The target is a protein phosphatase from Rhodospirillales, possibly a single domain of it. The binder, an antibody Fv, was modelled against a site formed by helices, strands and the loops between them. All structures and outcomes here were computed, and none was tested experimentally.

Target: MALPQDPASLNAAAAWQPDLILTLMTVDEIAAKGVTNAVTDVAKLVTDWRHAPIIDYGVPGPAFEAAWPALSTDLHQLIDDGKRVLIHCHGGIGRSGLISARLLVDRGLSPAAAVAAVRSVRPGAIETAEQEHSLTAYAAQK

Starting design: VH: EVQLVQSGAEVKKPGASVKVSCKASGYTFTNLAMHWVRQAPGQGLEWMGRIIPVFNDTNYAQKFQGRVTMTRDTSISTAYMELSRLRSDDTAVYYCARGRFNYWGQGTLVTVSS VL: QSVLTQPPSVSEAPRQRVTISCSGSSSNVGIRKVHWYQQLPGKAPKLLIYYDDGRPAGVSDRFSGSKSGTSASLAISGLQSEDEADYYCAAWDSSEFVFVFGGGTKLTVL

Structure prediction before any mutation:
């Protein structure tokens, strides 16, 4: 999902009633784009806010991977329980699409099927070849 | 293993301030919010506020606005709660709790007596 | 300040079932998920039920949660003496952006 930056989009995110919000933007990106208040306003929508930064147009780095086992366990538990997980970056296409596809791979889809599924609901999701390759590499580790 | 370890019990006089620490381990401190909750003797749980450590962003219960300050030091994975202008009804056990309150600190008794 | 309404105490015989109610408003319980905490004497609270009806790992299936409108309920079946505790409901309040606890319910197993 794209970062809500106006009252209408923030209200729409709130109305969806997320149980957990995952922010994928780095601190440096948030500062450079001048959107700190937008991110903290989003974080106020839920009790369970999580930060797992990925560089814009990038792939998960070592810090992300170190935190991922615990985070993904929590995300899958919420999904299994029918709860709502809101995953956002800035534009709502690249990094959000990649992490959504990663969850689908965890749940049994091939990388290609996961990419297709994410793109069926968000055209253009997963913006770079490096992001697609990281998903294939992730699946191979399984 | 996630652990939240709080500073020791304190005795304060009315009008003083207290600063309670909560050291986190077993997870990346900046990835989740930290909450502060207190419980007066024989009473229920009372939410005081929370901090989002990565942004140093806070929101407080209205009752504590102007008296509470929540801070952190990300280099040592530690959150702090400072309560000023203490009065006897601030006597309570003060807890830190992570995220959706699935992990709690052991509690810190603050006694305010004249 | 908002407080979710719970009965001050409930009691029931061993191996029976008890429910604990939690009443809030349209800005909290009505639109946000309710969490339940167990507090044994002298201990920190423990998360028991999250998101209305979810059960964390390690929590017995004797504990269940439900919600209808602005009211939530915790049910405990097969009551045991170790279930004697204080129980709190809690929810985020969307109008004030604060977390709100209920007043607490003391459970006695007779």
């Amino acid at each position: 999902m794209a970062l809500p930056q106006d009252p209408a989009s923030l209200n729409a995110a709130a109305a969806w009633q997320p149980d957990l919000i995952l922010t994928l933007m780095t601190v440096d990106e948030i500062a450079a784009k001048g959107v700190t208040n937008a991110v903290t306003d989003v974080a106020k929508l839920v009790t369970d806010w999580r930060h797992a930064p990925i560089i814009d147009y990038g792939v998960p780095g070592p810090a992300f991977e170190a935190a991922w086992p615990a985070l993904s366990t929590d995300l899958h538990q919420l999904i299994d329980d029918g709860k709502r997980v809101l995953i956002h970056c800035h534009g709502g296409i690249g990094r959000s699409g990649l992490i959504s596809a990663r969850l689908l791979v965890d749940r049994g889809l091939s990388p290609a099927a996961a990419v297709a599924a994410v793109r069926s609901v968000r055209p253009g999701a997963i913006e770079t070849a490096e992001q697609e390759h990281s998903l294939t590499a992730y699946a191979a580790q399984k | 293993e996630v652990q939240l370890v709080q500073s020791g019990a304190e005795v304060k006089k009315p009008g003083a301030s207290v600063k309670v620490s909560c050291k986190a381990s077993g997870y990346t401190f900046t990835n989740l919010a930290m909450h502060w909750v207190r419980q007066a003797p024989g009473q229920g749980l009372e939410w005081m506020g929370r901090i989002i450590p990565v942004f140093n962003d806070t929101n407080y219960a209205q009752k504590f606005q102007g008296r509470v300050t929540m801070t952190r030091d990300t280099s040592i994975s530690t959150a702090y709660m400072e309560l000023s202008r203490l009065r006897s009804d601030d006597t309570a056990v003060y807890y830190c709790a992570r995220g959706r309150f699935n992990y709690w600190g052991q509690g810190t008794l603050v006694t305010v007596s004249s | 300040q908002s407080v979710l309404t719970q009965p001050p105490s409930v009691s029931e015989a061993p191996r029976q079932r008890v429910t604990i109610s939690c009443s809030g408003s349209s800005s909290n319980v009505g639109i946000r998920k309710v969490h339940w905490y167990q507090q044994l004497p002298g201990k920190a609270p423990k998360l028991l039920i999250y998101y209305d009806d979810g059960r964390p790992a390690g929590v017995s299936d004797r504990f269940s949660g439900s919600k209808s409108g602005t009211s939530a309920s915790l049910a405990i079946s097969g009551l045991q003496s170790e279930d004697e505790a204080d129980y709190y409901c809690a929810a985020w309040d969307s109008s004030e952006f604060v977390f709100v606890f209920g007043g607490g319910t003391k459970l006695t197993v007779l």

H: and L: mark heavy- and light-chain residues, numbered sequentially along each chain. Residues without a prefix belong to the target.

## Round 1

The edits were H:phenylalanine 55 to alanine, L:tyrosine 51 to histidine and L:phenylalanine 97 to tyrosine. H:Phe55 had rested on Ile30, Val39, Thr40 and Trp49, and L:Phe97 had grazed Lys44. L:Tyr51 had lain against Leu78 and hydrogen-bonded to Asp19, Asp48 and Lys83.

The variant was predicted to bind far worse than the start and could not be placed reliably. Shrinking two well-packed rings may have removed too much support.

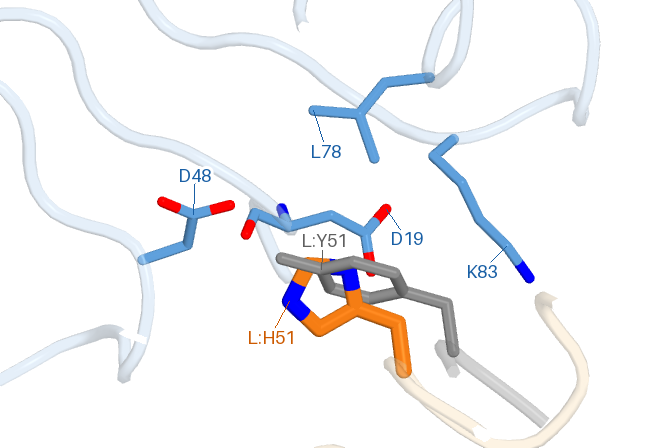
L:Tyrosine 51 to histidine near Asp19, Asp48, Leu78 and Lys83, with the old side chain gray, the new one orange and target residues blue. Each close-up shows one of several predicted models, with close polar atoms joined by dashes; some don't hold up in repeat predictions, and the text doesn't count them.

## Round 2

This round changed H:phenylalanine 101 to leucine, L:tyrosine 50 to serine and L:tyrosine 51 to arginine. The old rings had respectively contacted Thr47, brushed Gln77 and Asp81, and bridged Asp19, Asp48, Leu78 and Lys83.

A weaker binder was expected. H:Leu101 scarcely reached Thr47 and L:Ser50 made no lasting contact. L:Arg51 kept its packing but lost the hydrogen bonds to Asp19 and Asp48, a plausible cost.

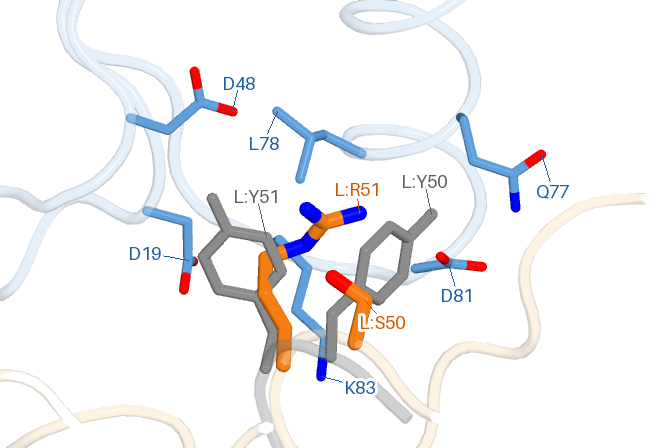
L:Tyrosine 51 to arginine and L:tyrosine 50 to serine, with Asp19, Asp48, Gln77 and Lys83.

## Round 3

The edits were H:leucine 32 to isoleucine, H:phenylalanine 55 to leucine, H:asparagine 59 to arginine and L:aspartate 53 to tyrosine. H:Leu32 had touched Arg50, H:Phe55 the patch around Trp49, and H:Asn59 nothing consistently. L:Asp53 had formed a salt bridge with Lys83.

The set was computed to be very unfavorable, and no dependable pose emerged. Removing the charge partner of Lys83 was one possible cause.

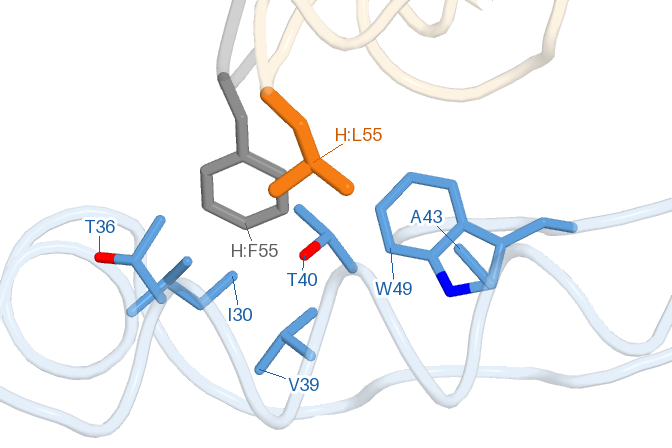
H:Phenylalanine 55 to leucine beside Ile30, Val39, Thr40 and Trp49.

## Round 4

Here the edits were H:leucine 32 to tyrosine, H:arginine 100 to tyrosine and L:phenylalanine 97 to histidine. H:Leu32 had leaned on Arg50 and L:Phe97 had skimmed Lys44. In CDR-H3, H:Arg100 had paired with Asp48 while sitting near the like-charged Arg50.

Predicted to bind better, this became the best design so far. H:Tyr32 packed on Arg50, H:Tyr100 on Asp48, and L:His97 still grazed Lys44. L:Lys33 also reached Lys83. Relief from repulsion may have outweighed the lost salt bridge, though no edit was tested alone.

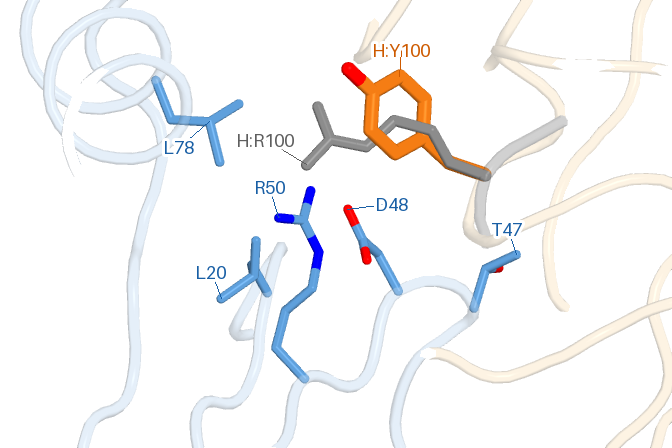
H:Arginine 100 to tyrosine, with Thr47, Asp48 and Arg50.

## Round 5

This round combined H:asparagine 31 to threonine, H:phenylalanine 55 to leucine and L:phenylalanine 99 to valine. H:Asn31 had hydrogen-bonded to the His51 backbone, H:Phe55 had covered the Trp49 patch, and L:Phe99 had met Thr47.

The edits were predicted to be harmless but no help, and were dropped. H:Thr31 kept the backbone pairing and added contact with Arg50. H:Leu55 held only Trp49, and L:Val99 nearly left Thr47. Gains and losses may have cancelled.

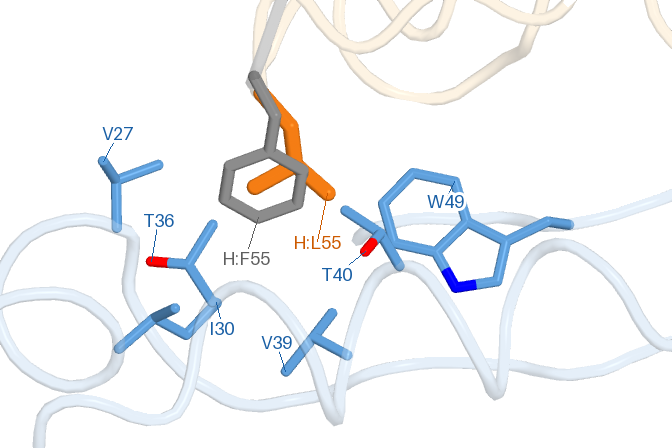
H:Phenylalanine 55 to leucine among Ile30, Val39, Thr40 and Trp49.

## Round 6

The edits were H:tyrosine 32 to tryptophan, H:arginine 50 to tyrosine, L:tyrosine 50 to histidine and L:aspartate 53 to asparagine. H:Tyr32 had lain on the target's Arg50, while H:Arg50 had hydrogen-bonded to the Ala43 and Val46 backbone. L:Tyr50 had bonded to Asp81 and L:Asp53 to Lys83.

A much weaker binder was expected, and its placement was uncertain. Tyrosine probably could not imitate arginine, which can donate hydrogen bonds to several backbone carbonyls at once.

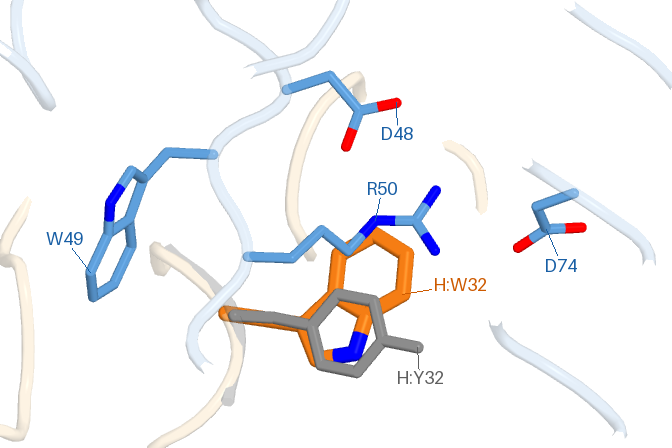
H:Tyrosine 32 to tryptophan near Trp49, Arg50 and Asp74.

## Round 7

This round changed H:threonine 30 to leucine, H:asparagine 31 to histidine, H:tyrosine 32 to glutamate and L:aspartate 53 to asparagine. The heavy-chain residues, all in CDR-H1, had run along Trp49, Arg50 and His51. L:Asp53 had paired with Lys83.

The combination was predicted to be very harmful. H:His31 bonded to His51, but H:Leu30 drifted away, H:Glu32 left Arg50 and L:Asn53 only brushed Lys83. H:Arg50 also lost its backbone bonds, suggesting a wider shift in the fit.

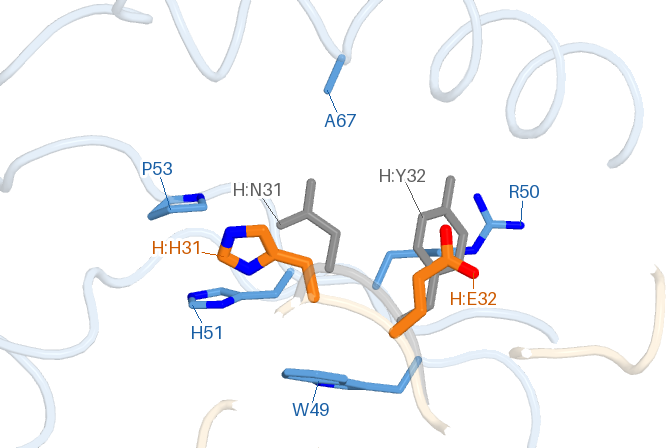
H:Asparagine 31 to histidine and H:tyrosine 32 to glutamate, with Trp49, Arg50 and His51.

## Round 8

H:Asparagine 31 to threonine came with L:isoleucine 31 to valine, L:arginine 32 to lysine and L:lysine 33 to arginine. H:Asn31 had bonded to His51, L:Ile31 to Gln17 and L:Arg32 to the Leu45 backbone. L:Lys33 had touched Lys83 and formed a salt bridge with Asp19.

This variant was expected to be a stronger binder and became the best design so far. H:Thr31 kept the His51 pairing and packed on Arg50. L:Val31 loosened from Gln17, but L:Lys32 bonded to both Gln17 and Leu45. L:Arg33 retained the salt bridge, though near the positive Lys83. The added contacts may have outweighed hydrogen bonds lost by L:Tyr50 and L:Tyr51.

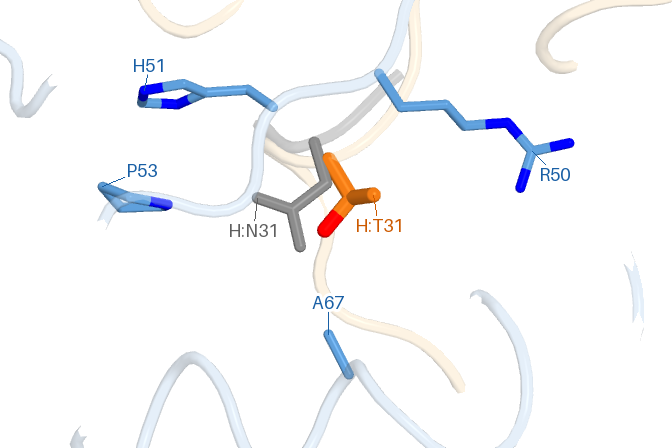
H:Asparagine 31 to threonine beside Arg50 and His51.

## Round 9

The edits were H:tyrosine 32 to lysine, H:aspartate 57 to tyrosine and L:tyrosine 50 to leucine. H:Tyr32 had packed against and hydrogen-bonded to Arg50, H:Asp57 had touched Thr40, and L:Tyr50 had skimmed Gln77 and Asp81.

The design was predicted to bind far worse. H:Tyr57 added contact with Lys44, while L:Leu50 held nothing. H:Lys32 put a positive charge beside Arg50, and H:Thr31 lost touch with that residue, so repulsion was a likely contributor.

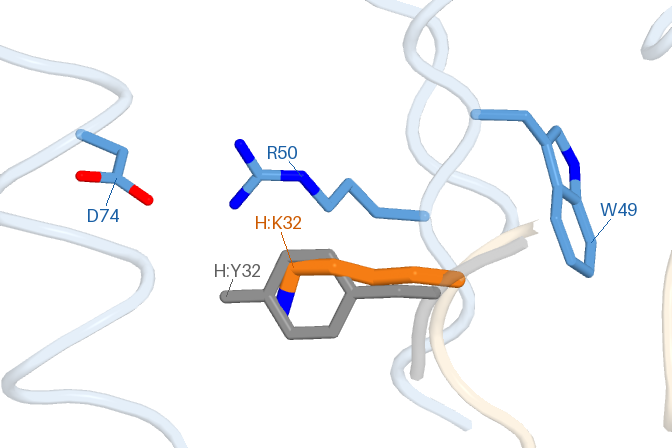
H:Tyrosine 32 to lysine, with Trp49, Arg50 and Asp74.

## Round 10

This round changed H:valine 54 to alanine, H:phenylalanine 55 to leucine and L:serine 94 to alanine. In CDR-H2, H:Val54 had touched Trp49 and His51, and H:Phe55 had spanned Ile30, Val39, Thr40 and Trp49. L:Ser94 had no stable contact.

The edits were computed to be favorable and were carried forward. H:Ala54 kept its partners, H:Leu55 retained only Trp49, and L:Ala94 stayed clear of the target. These contacts did not explain the gain.

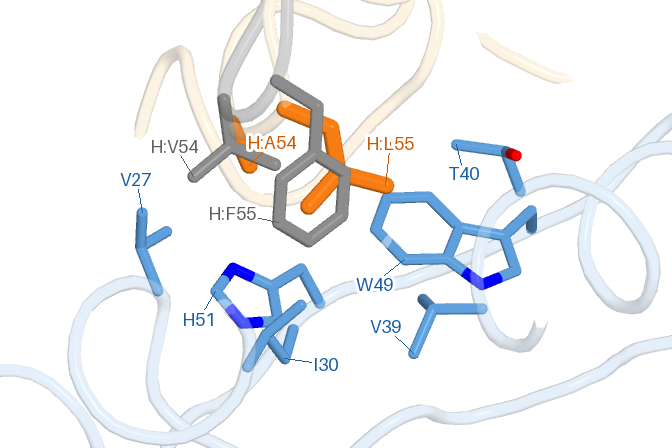
H:Phenylalanine 55 to leucine and H:valine 54 to alanine, with Ile30, Val39, Trp49 and His51.

## Round 11

The edits were L:lysine 32 to glutamate, L:tyrosine 50 to arginine, L:tyrosine 51 to aspartate and L:tryptophan 92 to tyrosine. L:Lys32 had bonded to Leu45, L:Tyr50 had grazed Gln77, and L:Tyr51 had contacted Asp19, Asp48, Leu78 and Lys83. L:Trp92 had covered Lys44, Val46 and Thr47, bonding to the Lys44 backbone.

Predicted binding was worse. L:Arg50 gained a salt bridge with Asp48 but approached the target's Arg50, and L:Asp51 sat beside Asp19. L:Glu32 and L:Tyr92 kept only faint contact, and H:Arg50 lost its backbone bonds. Repulsion and a looser grip probably both mattered.

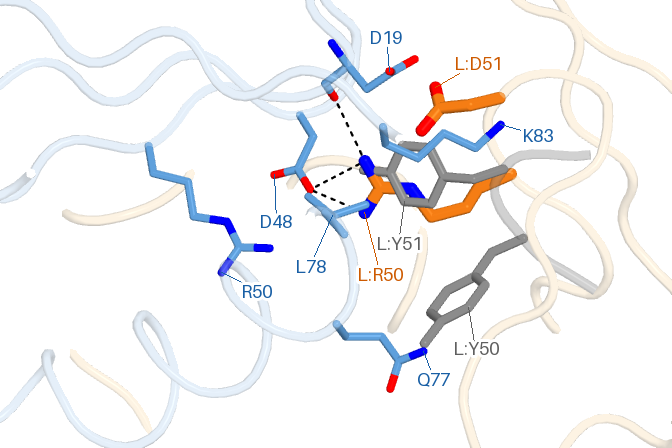
L:Tyrosine 51 to aspartate and L:tyrosine 50 to arginine, with Asp19, Asp48, Arg50 and Lys83.

## Round 12

This round combined H:isoleucine 52 to valine, L:arginine 33 to lysine and L:tryptophan 92 to serine. H:Ile52 had touched Trp49, L:Arg33 Asp19 and Lys83, and L:Trp92 the stretch from Lys44 to Thr47.

The result was expected to be a far weaker binder. H:Val52 stayed on Trp49 and L:Lys33 kept the Asp19 salt bridge. L:Ser92 managed only a hydrogen bond to Thr47, and H:Arg50 again let go. The large indole may have steadied this whole region.

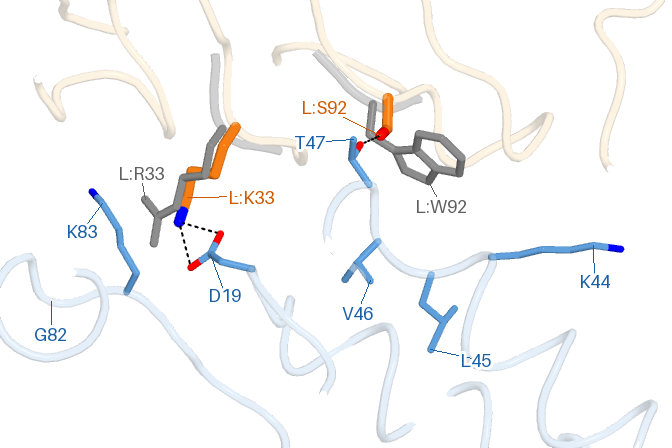
L:Arginine 33 to lysine and L:tryptophan 92 to serine, with Asp19, Lys44, Thr47 and Lys83.

## Round 13

The edits were H:threonine 28 to tyrosine, L:tyrosine 51 to isoleucine and L:histidine 97 to glutamine. H:Thr28 had brushed Ala67, L:Tyr51 had bonded to Asp48 amid Asp19, Leu78 and Lys83, and L:His97 had bonded to the Lys44 backbone.

Together they were computed to be unfavorable. H:Tyr28 found Ala63, but L:Ile51 lost Asp48 and Leu78, and L:Gln97 touched Lys44 without bonding. Those losses probably dominated.

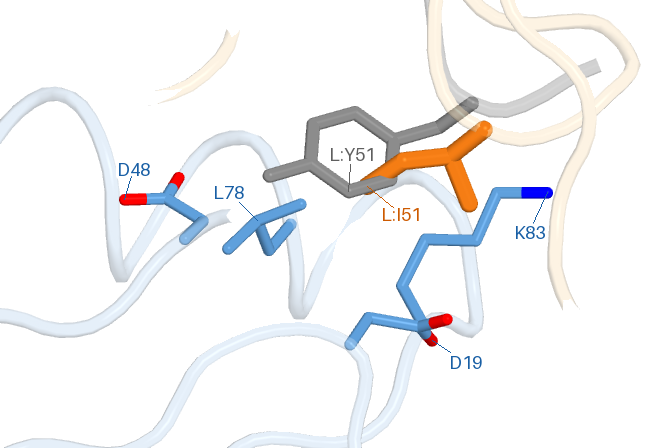
L:Tyrosine 51 to isoleucine among Asp19, Asp48, Leu78 and Lys83.

## Round 14

Here the edits were H:isoleucine 52 to leucine, L:valine 98 to threonine and L:phenylalanine 99 to valine. H:Ile52 had rested on Trp49 and L:Phe99 on Thr47, while L:Val98 had no regular partner.

The variant was predicted to bind about as well and was not kept. H:Leu52 stayed on Trp49, L:Thr98 remained uninvolved and L:Val99 only grazed Thr47. As in round 5, the L:Phe99 ring seemed dispensable.

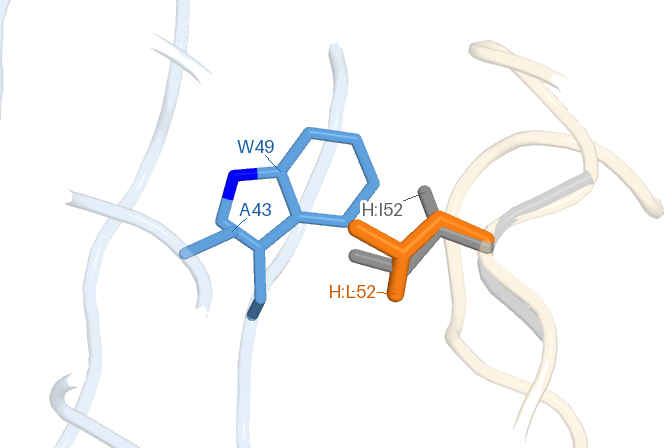
H:Isoleucine 52 to leucine beside Ala43 and Trp49.

## Round 15

This round changed H:alanine 54 to methionine, H:leucine 55 to arginine, L:arginine 33 to tyrosine and L:tyrosine 51 to phenylalanine. The heavy-chain pair had packed on Trp49, with H:Ala54 also on His51. L:Arg33 had paired with Asp19, and L:Tyr51 had bonded to Asp48.

The edits were predicted to be very harmful, leaving no trustworthy pose. Removing polar partners for both aspartates while bringing a charge to the hydrophobic patch could explain this.

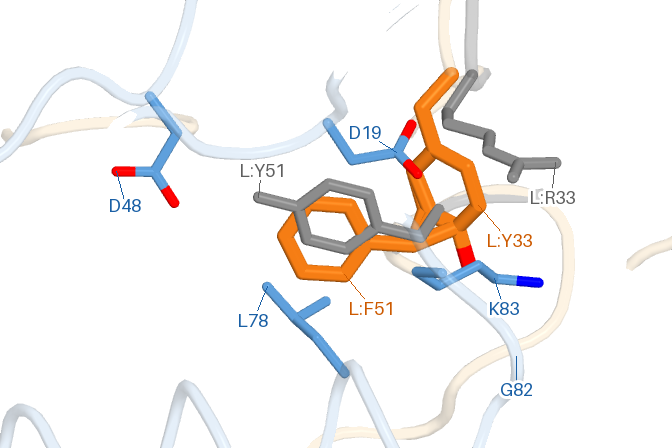
L:Tyrosine 51 to phenylalanine and L:arginine 33 to tyrosine, laid onto the earlier design's pose near Asp19, Asp48 and Lys83.

## What the predictions favored

The best design came from round 10 and also carried the edits of rounds 4 and 8. It was predicted to bind far better than the start, with a confidently modelled interface.

Final design: VH: EVQLVQSGAEVKKPGASVKVSCKASGYTFTTYAMHWVRQAPGQGLEWMGRIIPALNDTNYAQKFQGRVTMTRDTSISTAYMELSRLRSDDTAVYYCARGYFNYWGQGTLVTVSS VL: QSVLTQPPSVSEAPRQRVTISCSGSSSNVGVKRVHWYQQLPGKAPKLLIYYDDGRPAGVSDRFSGSKSGTSASLAISGLQSEDEADYYCAAWDASEHVFVFGGGTKLTVL

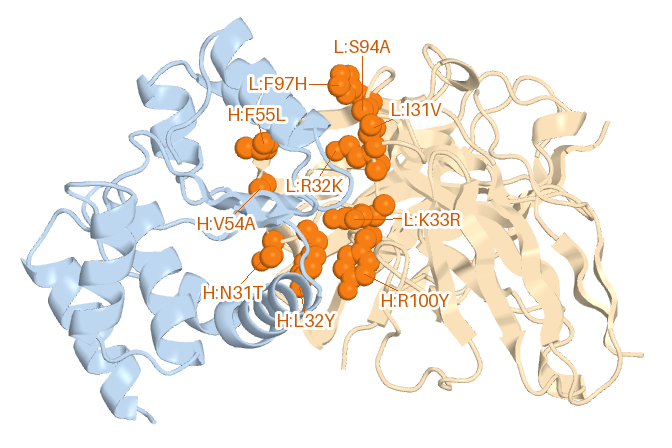
The final complex, with the target pale blue, the binder pale orange and side chains that differ from the start as orange spheres.

Because edits always came in groups, the preferences for single positions are inferences. Along the Lys44 to His51 stretch, the predictions favored H:Arg50 bonding to the backbone, with the large L:Trp92 and the hydrogen-bonding L:His97 on Lys44 and a positive L:Lys32 at Leu45. Trp49 suited nonpolar side chains at H:52, H:54 and H:55, and none needed to be aromatic. Neutral H:Thr31, H:Tyr32 and H:Tyr100 suited the surface from Asp48 to His51.

Around Asp19 and Lys83, the predictions favored a positive residue at L:33, aspartate at L:53 and tyrosine at L:51, whose ring and hydroxyl can supply both packing and a bond to Asp48. They argued against replacing L:Tyr51 or L:Asp53, shrinking L:Trp92, placing either charge at H:32, and any change that dislodged H:Arg50.